# Tuning a nanobody against FlbD

Target, the flagellar protein FlbD from Bacillales: MIRLTRLNRSEIVLNAVYIERIEAMPDTVVTLTTGRKVHVLEPVQTVIDSVSAYYRDINILPKLHDAPMEE

Starting nanobody: DVQLVESGGGSVQAGGSLRLSCAASGRTSSINYMAWFRQAPGKEREFVVAISWRSGRPSYADSVKGRFTISVDNAKDTVYLQMNSLKPEDTAVYYCAAIEYDRRRRTLTFYWGLGTQVTVSS

Predicted structure:
């Protein structure tokens, strides 16, 4: 579970397995597999790091930064 | 974008085997990892296995270690999941995922397939 802060400062808890995309537009936007978009206060890299840490903490995925650079 | 098509699902008796395929198309050079997840009726989606697109190094969930084997055919942009010694608790919809981390744009994307049903009867 990933704990984030909506723009209105309320808490939202997301299950990382339902996340489709994390990007800045210019706020951090998390898109869920349902198509729902959640705007959060945390910087985009903070959210990406939290998702990466979640998967690493449960020892399931290799480190994401081993991937080739796009472009 | 990346599109994923799963195939190979079906029904099998306990102890049997199935081989799932996930064919990727589109901008496949941007993929970092391919993964399989599954979701049984009344349960949350759970991780099964991932494999690095480049290195071929896999990571398995404990519940499938020794029974499932993931492999990649880079020439066909396809990942395979060989499932042996299947148990009734392996019954689920199996979802393929492609994971892209664009460091320059600081964007993390999961591309999800529509899923393929696996049913294991006793």
């Amino acid at each position: 579970m990933i704990r984030l802060t909506r723009l209105n400062r309320s808490e939202i808890v997301l299950n990382a397995v339902y996340i489709e995309r994390i990007e800045a537009m210019p706020d951090t936007v998390v898109t869920l597999t349902t198509g729902r978009k959640v705007h959060v206060l945390e910087p985009v890299q903070t959210v990406i790091d939290s998702v990466s840490a979640y998967y690493r903490d449960i020892n399931i995925l290799p480190k994401l930064h081993d991937a080739p650079m796009e472009e | 974008d990346v599109q994923l098509v799963e195939s190979g699902g079906g029904s099998v008796q306990a102890g049997g085997s199935l081989r799932l395929s996930c064919a990727a198309s589109g901008r496949t050079s941007s993929i970092n990892y391919m993964a399989w997840f599954r979701q049984a009726p009344g349960k949350e989606r759970e991780f099964v296995v991932a494999i690095s697109w480049r290195s071929g190094r896999p990571s398995y969930a404990d519940s499938v270690k020794g029974r499932f084997t993931i492999s990649v055919d880079n020439a066909k942009d396809t990942v395979y999941l060989q499932m042996n010694s299947l148990k009734p608790e392996d019954t689920a919809v199996y979802y393929c995922a492609a994971i892209e981390y664009d460091r320059r744009r600081r964007t993390l994307t999961f591309y999800w397939g529509l899923g393929t049903q696996v049913t294991v009867s006793s």

The site on FlbD includes a strand (E20 to E23) and the loop before it (V17, Y18), a helical face (V44, Q45, I48, V51, Y55), and a largely hydrophobic loop (N59, I60, L61, P62). The nanobody's CDR3 pairs with the strand and leans against the helix, while framework residues and CDR1 meet the loops.

Residues are numbered sequentially along each chain, not by an antibody scheme. Each step mutates the parent, meaning the best nanobody so far. All structures and outcomes here are computed rather than measured, so real binding may differ.

## Step 1: S30R/R105N/F110R

Predicted affinity after S30R/R105N/F110R stands far below the parent's. The binder's S30 (CDR1) and R105 (CDR3) have no lasting hold on FlbD. Its F110, also in CDR3, makes a backbone hydrogen bond with target E20 and rests against E20 and Y55. The mutant has no reliable pose. Putting a charge in that aromatic's place is a plausible cause, though the three mutations can't be separated.

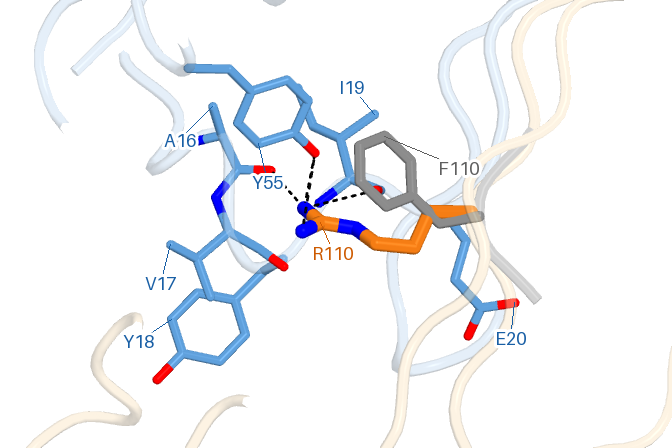
F110R near target E20 and Y55, with the old side chain in gray, the new one in orange and target residues in blue. The close-ups each come from a single predicted structure, whose polar contacts are dashed; the text counts only contacts that most of the models share.

## Step 2: S59R

Under S59R, the modelled interface becomes neither stronger nor weaker. In CDR2, the serine only grazes target I60, L61 and P62. Arginine reaches far enough to hydrogen bond with target N59 and lie against P62, but these contacts bring no clear gain, and the parent stays.

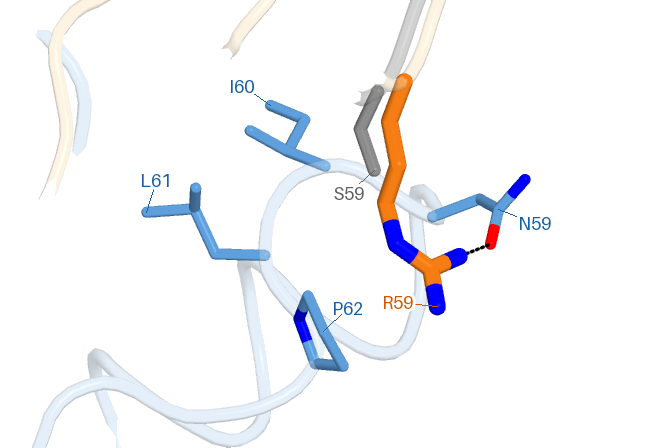
S59R beside the target loop from N59 to P62.

## Step 3: R57K

R57K produces predicted binding equivalent to the parent's. This CDR2 arginine forms a salt bridge with target D66, whereas lysine keeps the charge but finds no regular partner. The bridge seems to be worth little, as is common for exposed ion pairs.

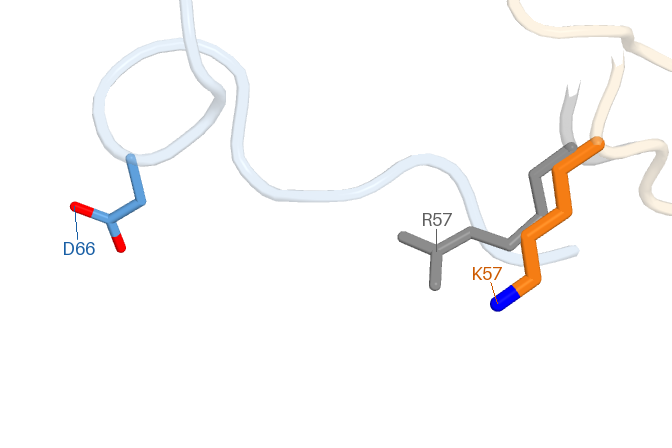
R57K with target D66.

## Step 4: F110Y

Predicted affinity following F110Y turns out much lower. Phenylalanine sits against target E20 and Y55, and adding a single hydroxyl leaves the model unable to place the binder with confidence. There are no new contacts to inspect, but the spot may lack room for the hydroxyl or a partner for it.

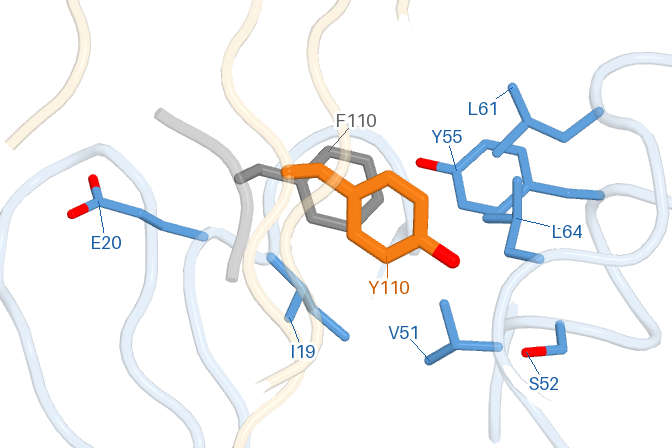
F110Y among target residues including I19, E20, V51 and Y55.

## Step 5: S59R/T107I/F110V

Given S59R/T107I/F110V, the binder is expected to bind FlbD far better, and this becomes the parent. Its R59 lies along target N59, L61 and P62 and hydrogen bonds to the L61 backbone. In CDR3, I107 covers target R21 and E23 as threonine did, with more hydrocarbon to lay against their stems. V110 keeps the backbone bond to E20 but gives up the ring's contacts with E20 and Y55.

Elsewhere, binder F37 trades target Y55 for I60, F47 picks up N59, and Y33 reaches P68. Isoleucine and valine both favor strand conformations, and the smaller valine may let the binder settle differently. No single mutation can take the credit.

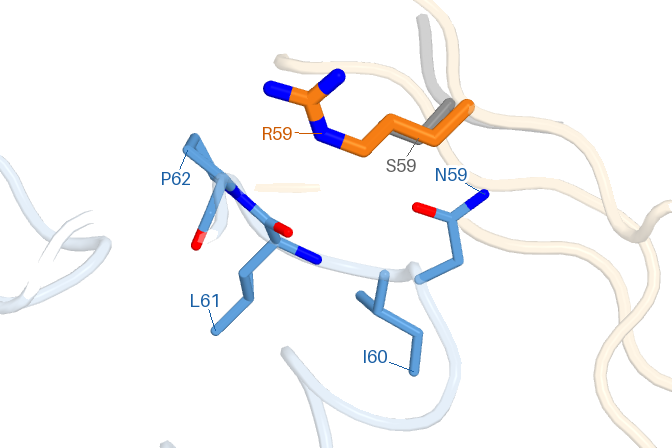
S59R against target N59, I60, L61 and P62.

## Step 6: Y101W

With Y101W, the binder likely ranks alongside the parent. The CDR3 tyrosine hydrogen bonds to target Q45 and touches I48 and M69. Tryptophan keeps M69 and swaps the other two for S52, while binder Y33 loses target P68. The larger ring appears to be an even trade and is not kept.

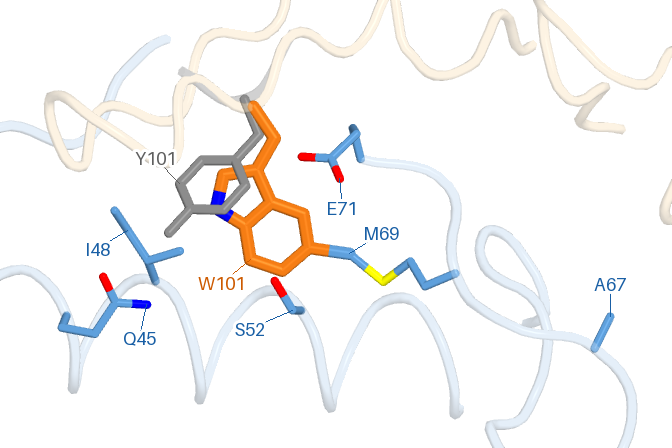
Y101W near target Q45, I48, S52 and M69.

## Step 7: R59S

Predicted affinity after R59S stands below the parent's. Serine manages a hydrogen bond to the backbone of target N59, but loses arginine's bond to L61 and its broad contact along the loop. Binder Y101 gains target L64, and Y33 loses P68. Arginine made no difference in step 2, so its value seems to depend on the CDR3 mutations that now accompany it.

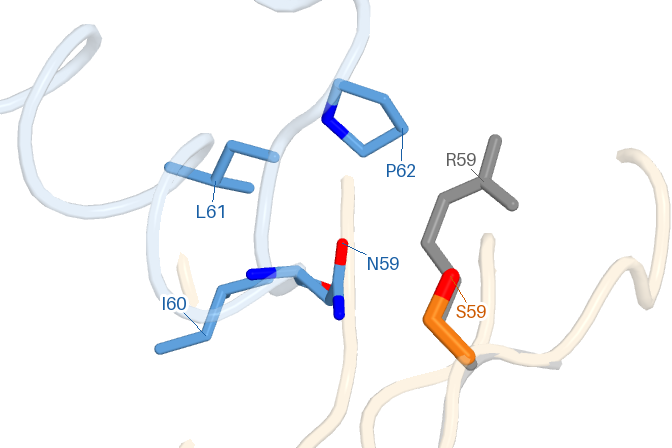
R59S next to target residues N59 to P62.

## Step 8: A50S

Under A50S, the predicted interface becomes stronger, giving a new parent. This CDR2 alanine touches target I60. Serine preserves that contact and adds a hydrogen bond to the I60 backbone, although binder F47 loses target I58. The hydroxyl probably helps by satisfying a backbone polar group while adding very little bulk.

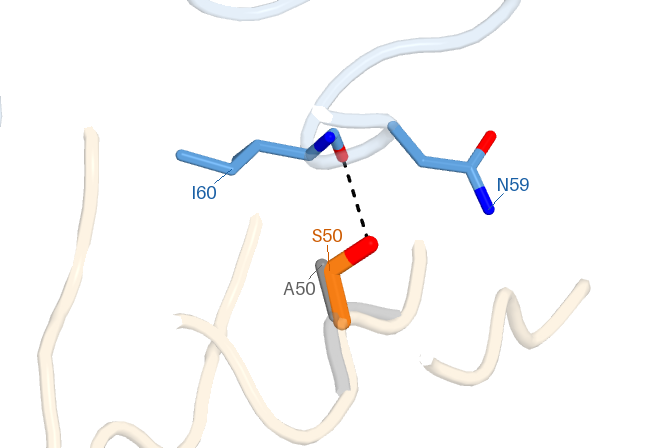
A50S with target N59 and I60.

## Step 9: I99G

I99G produces much looser predicted binding than the parent. The CDR3 isoleucine only brushes target I60, and glycine loses even that, which is too little to explain the drop. However, binder L108 also loses target V51, and W112 loses a hydrogen bond to the I19 backbone. I99 may brace CDR3, a job that flexible glycine would do poorly.

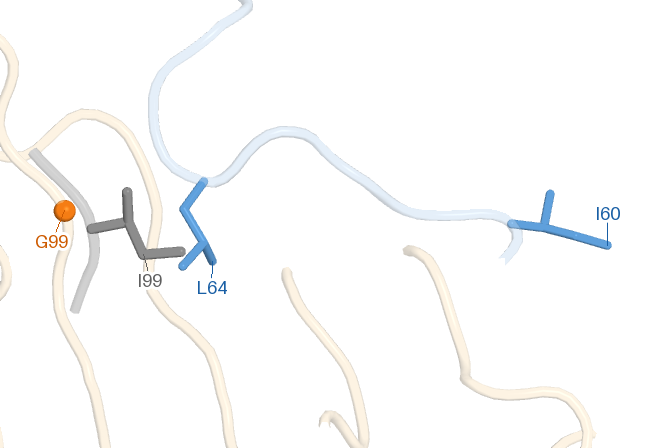
I99G near target I60 and L64.

## Step 10: Y33L/R59S/V110F

Predicted affinity following Y33L/R59S/V110F turns out far lower. In CDR1, leucine touches target L61 and P62 just as tyrosine does. S59 gives up arginine's hydrogen bonds to the loop, and F110 regains its contacts with target E20 and Y55.

The pose moves: binder F37 returns to target Y55, S50 no longer nestles against I60, and W112 loses its bond to I19. R59S has already proved costly alone, and the bulkier F110 may add to the damage, but the shares are unknown.

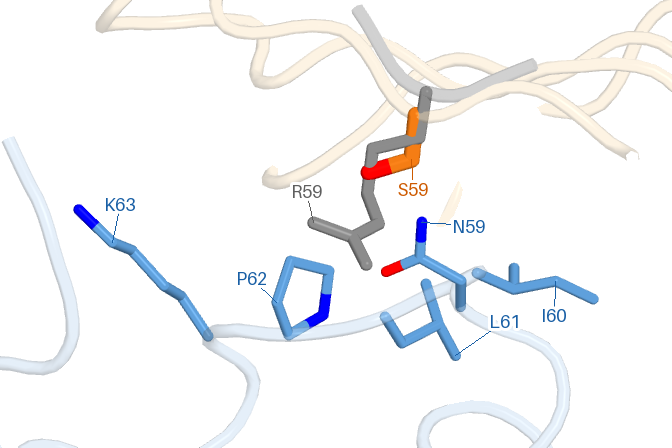
R59S along the target stretch from N59 to K63.

## Step 11: S50F

Given S50F, the binder will likely bind FlbD much worse. Phenylalanine touches both target I60 and L61, but serine's hydrogen bond to the I60 backbone is gone and the binder is displaced. Even against a hydrophobic loop, the ring appears too large for the space.

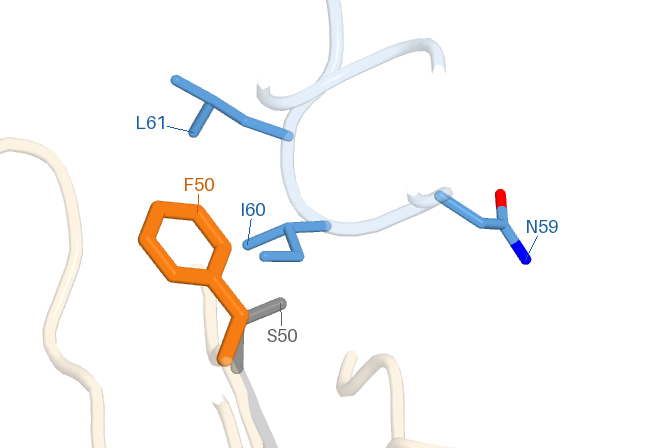
S50F beside target N59, I60 and L61.

## Step 12: R103E/R106E/I107T

With R103E/R106E/I107T, all in CDR3, the binder likely ranks far below the parent. E103 loses arginine's salt bridge to target E70, while E106 still touches V44 as arginine did. T107 only skims target R21 and E23, which isoleucine covers well. Both the lost charge pairing and the thinner packing could contribute.

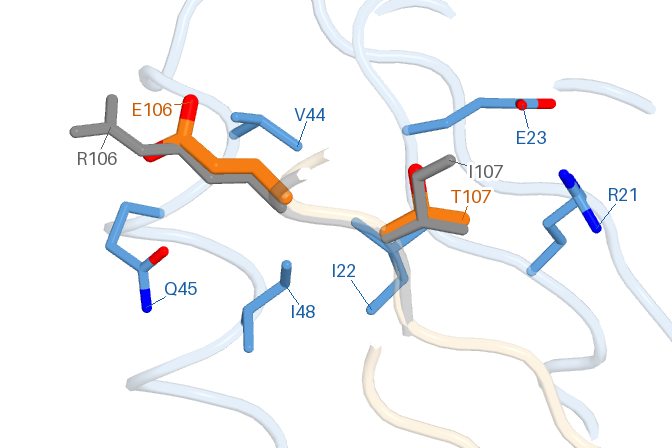
R106E and I107T near target R21, I22, E23 and V44.

## Step 13: R57E

Predicted affinity after R57E stands level with the parent's. By now the arginine only just reaches target D66, and glutamate puts a like charge near it at no evident cost. Together with R57K, this suggests that charge at binder position 57 matters little.

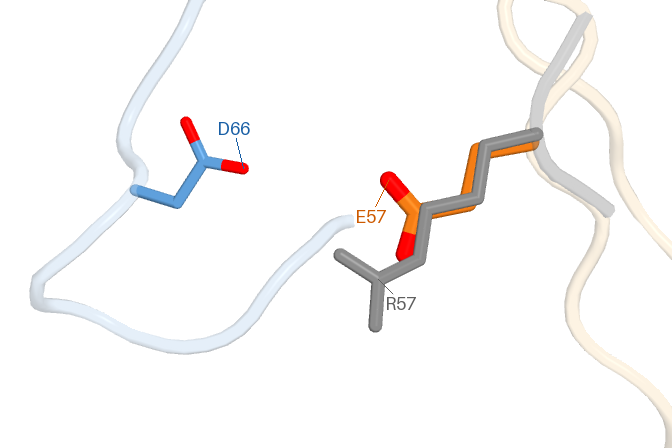
R57E with target D66.

## Step 14: S50W

Under S50W, the modelled interface becomes much weaker. Tryptophan still hydrogen bonds to the backbone of target I60 and spreads over I60, L61 and P62. But the pose changes, and binder R59 comes away from P62. As with phenylalanine, crowding is the likely problem, and keeping a hydrogen bond does not make up for it.

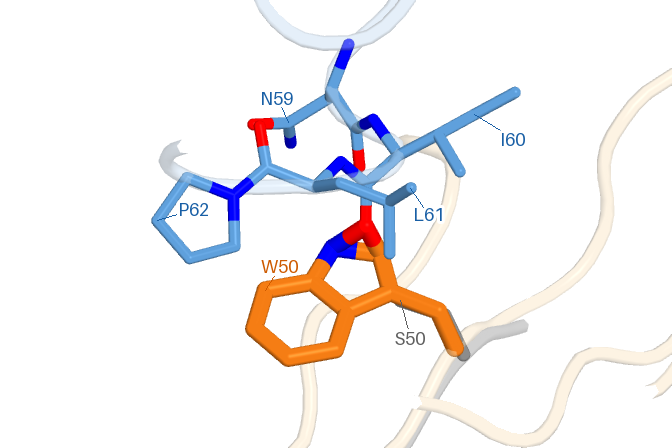
S50W against target N59, I60, L61 and P62.

## Step 15: Y33F/S50D/R59M

Y33F/S50D/R59M produces far looser predicted binding than the parent. The binder slides along the target loop: F33 meets N59 and I60 instead of L61 and P62, and M59 meets D57 and N59 without any of arginine's hydrogen bonds. D50 loses serine's bond to I60 and hardly reaches the loop.

Binder F37 and L108 also lose target I60 and V51, respectively. A carboxylate is probably a poor match for this hydrophobic spot, though any of the three mutations could drive the shift.

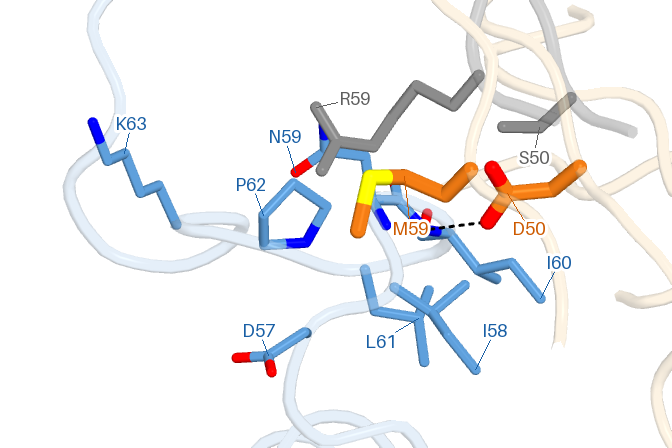
R59M and S50D along the target stretch from D57 to K63.

## Step 16: Y101F

Predicted affinity following Y101F turns out higher, and the mutant becomes the parent. Removing the hydroxyl ends the hydrogen bond to target Q45. The ring keeps I48 and exchanges M69 for L61, so it now sits between the target's helix and loop. Tryptophan also gave up the Q45 bond without penalty, which suggests that the bond is dispensable and that the fit of the ring matters more.

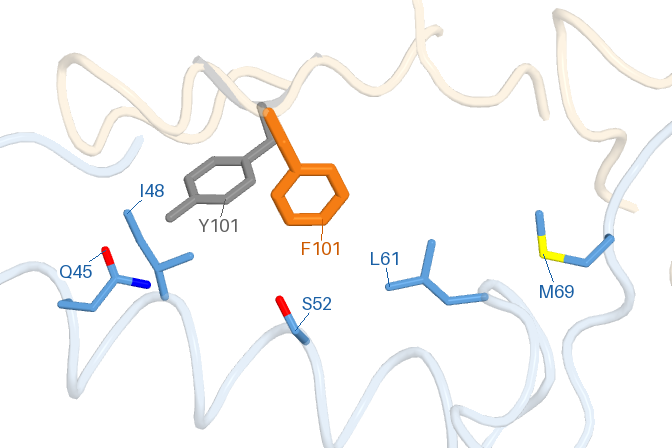
Y101F among target Q45, I48, S52, L61 and M69.

## Step 17: S55G

Given S55G, the binder will likely bind FlbD no differently. Neither serine nor glycine at this CDR2 position makes a consistent contact with the target, and the parent is retained.

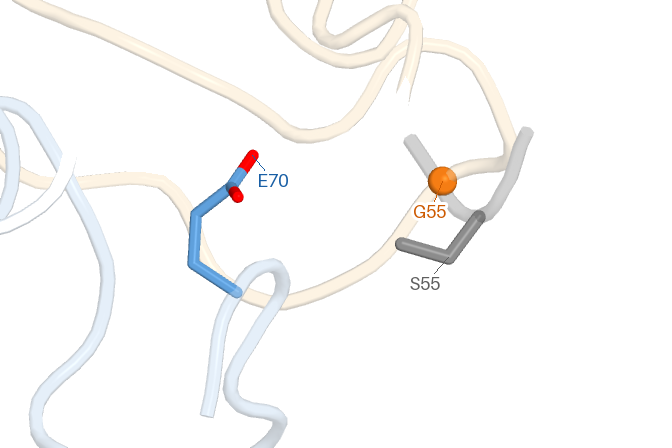
S55G with target E70.

## Step 18: R57H/R59S/R106E

With R57H/R59S/R106E, the binder likely ranks below the parent. H57 loses a marginal contact with target D66, and E106 stays against V44. S59 bonds to the backbone of target N59 but gives up arginine's bond to I60 and its contacts with L61 and P62. Binder Y60 and W112 also lose their hydrogen bonds to target N59 and I19. The result resembles step 7, so R59S may be enough to explain it.

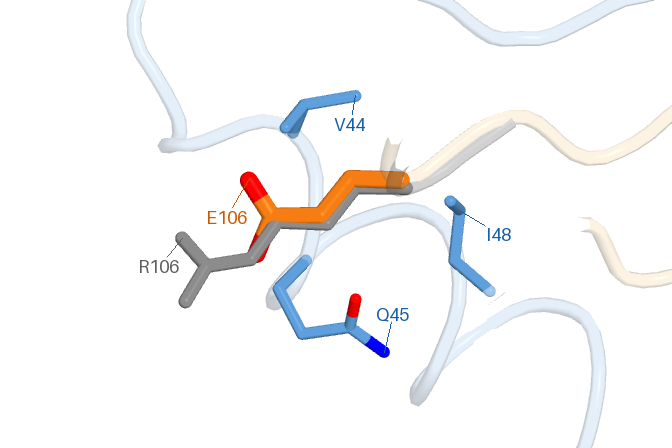
R106E near target V44, Q45 and I48.

## The best design

The best nanobody comes from step 16 and carries A50S/S59R/Y101F/T107I/F110V. It is predicted to bind far better than the start, with a confidently modelled interface.

Final nanobody: DVQLVESGGGSVQAGGSLRLSCAASGRTSSINYMAWFRQAPGKEREFVVSISWRSGRPRYADSVKGRFTISVDNAKDTVYLQMNSLKPEDTAVYYCAAIEFDRRRRILTVYWGLGTQVTVSS

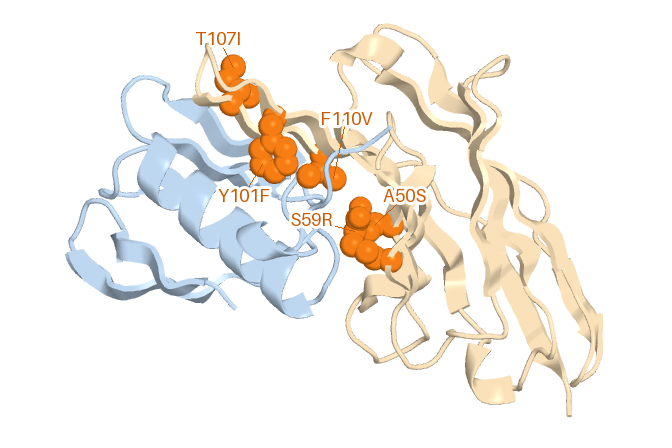
The final complex, with FlbD in pale blue, the nanobody in pale orange and the side chains that differ from the start as orange spheres.

## What FlbD wants from a binder

The predictions favor a CDR3 that pairs with the target strand, through backbone bonds from binder L108 to I22 and from V110 to E20. Its side chains are largely hydrophobic: I107 over target R21 and E23, L108 against I22, I48 and V51, and F101 between I48 and L61. Valine at 110 and isoleucine at 107 are supported only in combination with other mutations.

At the target's N59 to P62 loop, the predictions favor a small hydrogen bond donor at binder position 50 and, with this CDR3, a long arginine at 59. Binder Y33, F37 and F47 surround the loop with aromatic rings. Framework Q39, E44 and R45 hydrogen bond to target Y18, although these positions go untested.

The mutations to avoid, by these predictions, are large rings at binder position 50, glycine at 99, tyrosine at 110, and a return to serine at 59. Positions 55 and 57 tolerate the substitutions tried singly and appear to offer little to gain.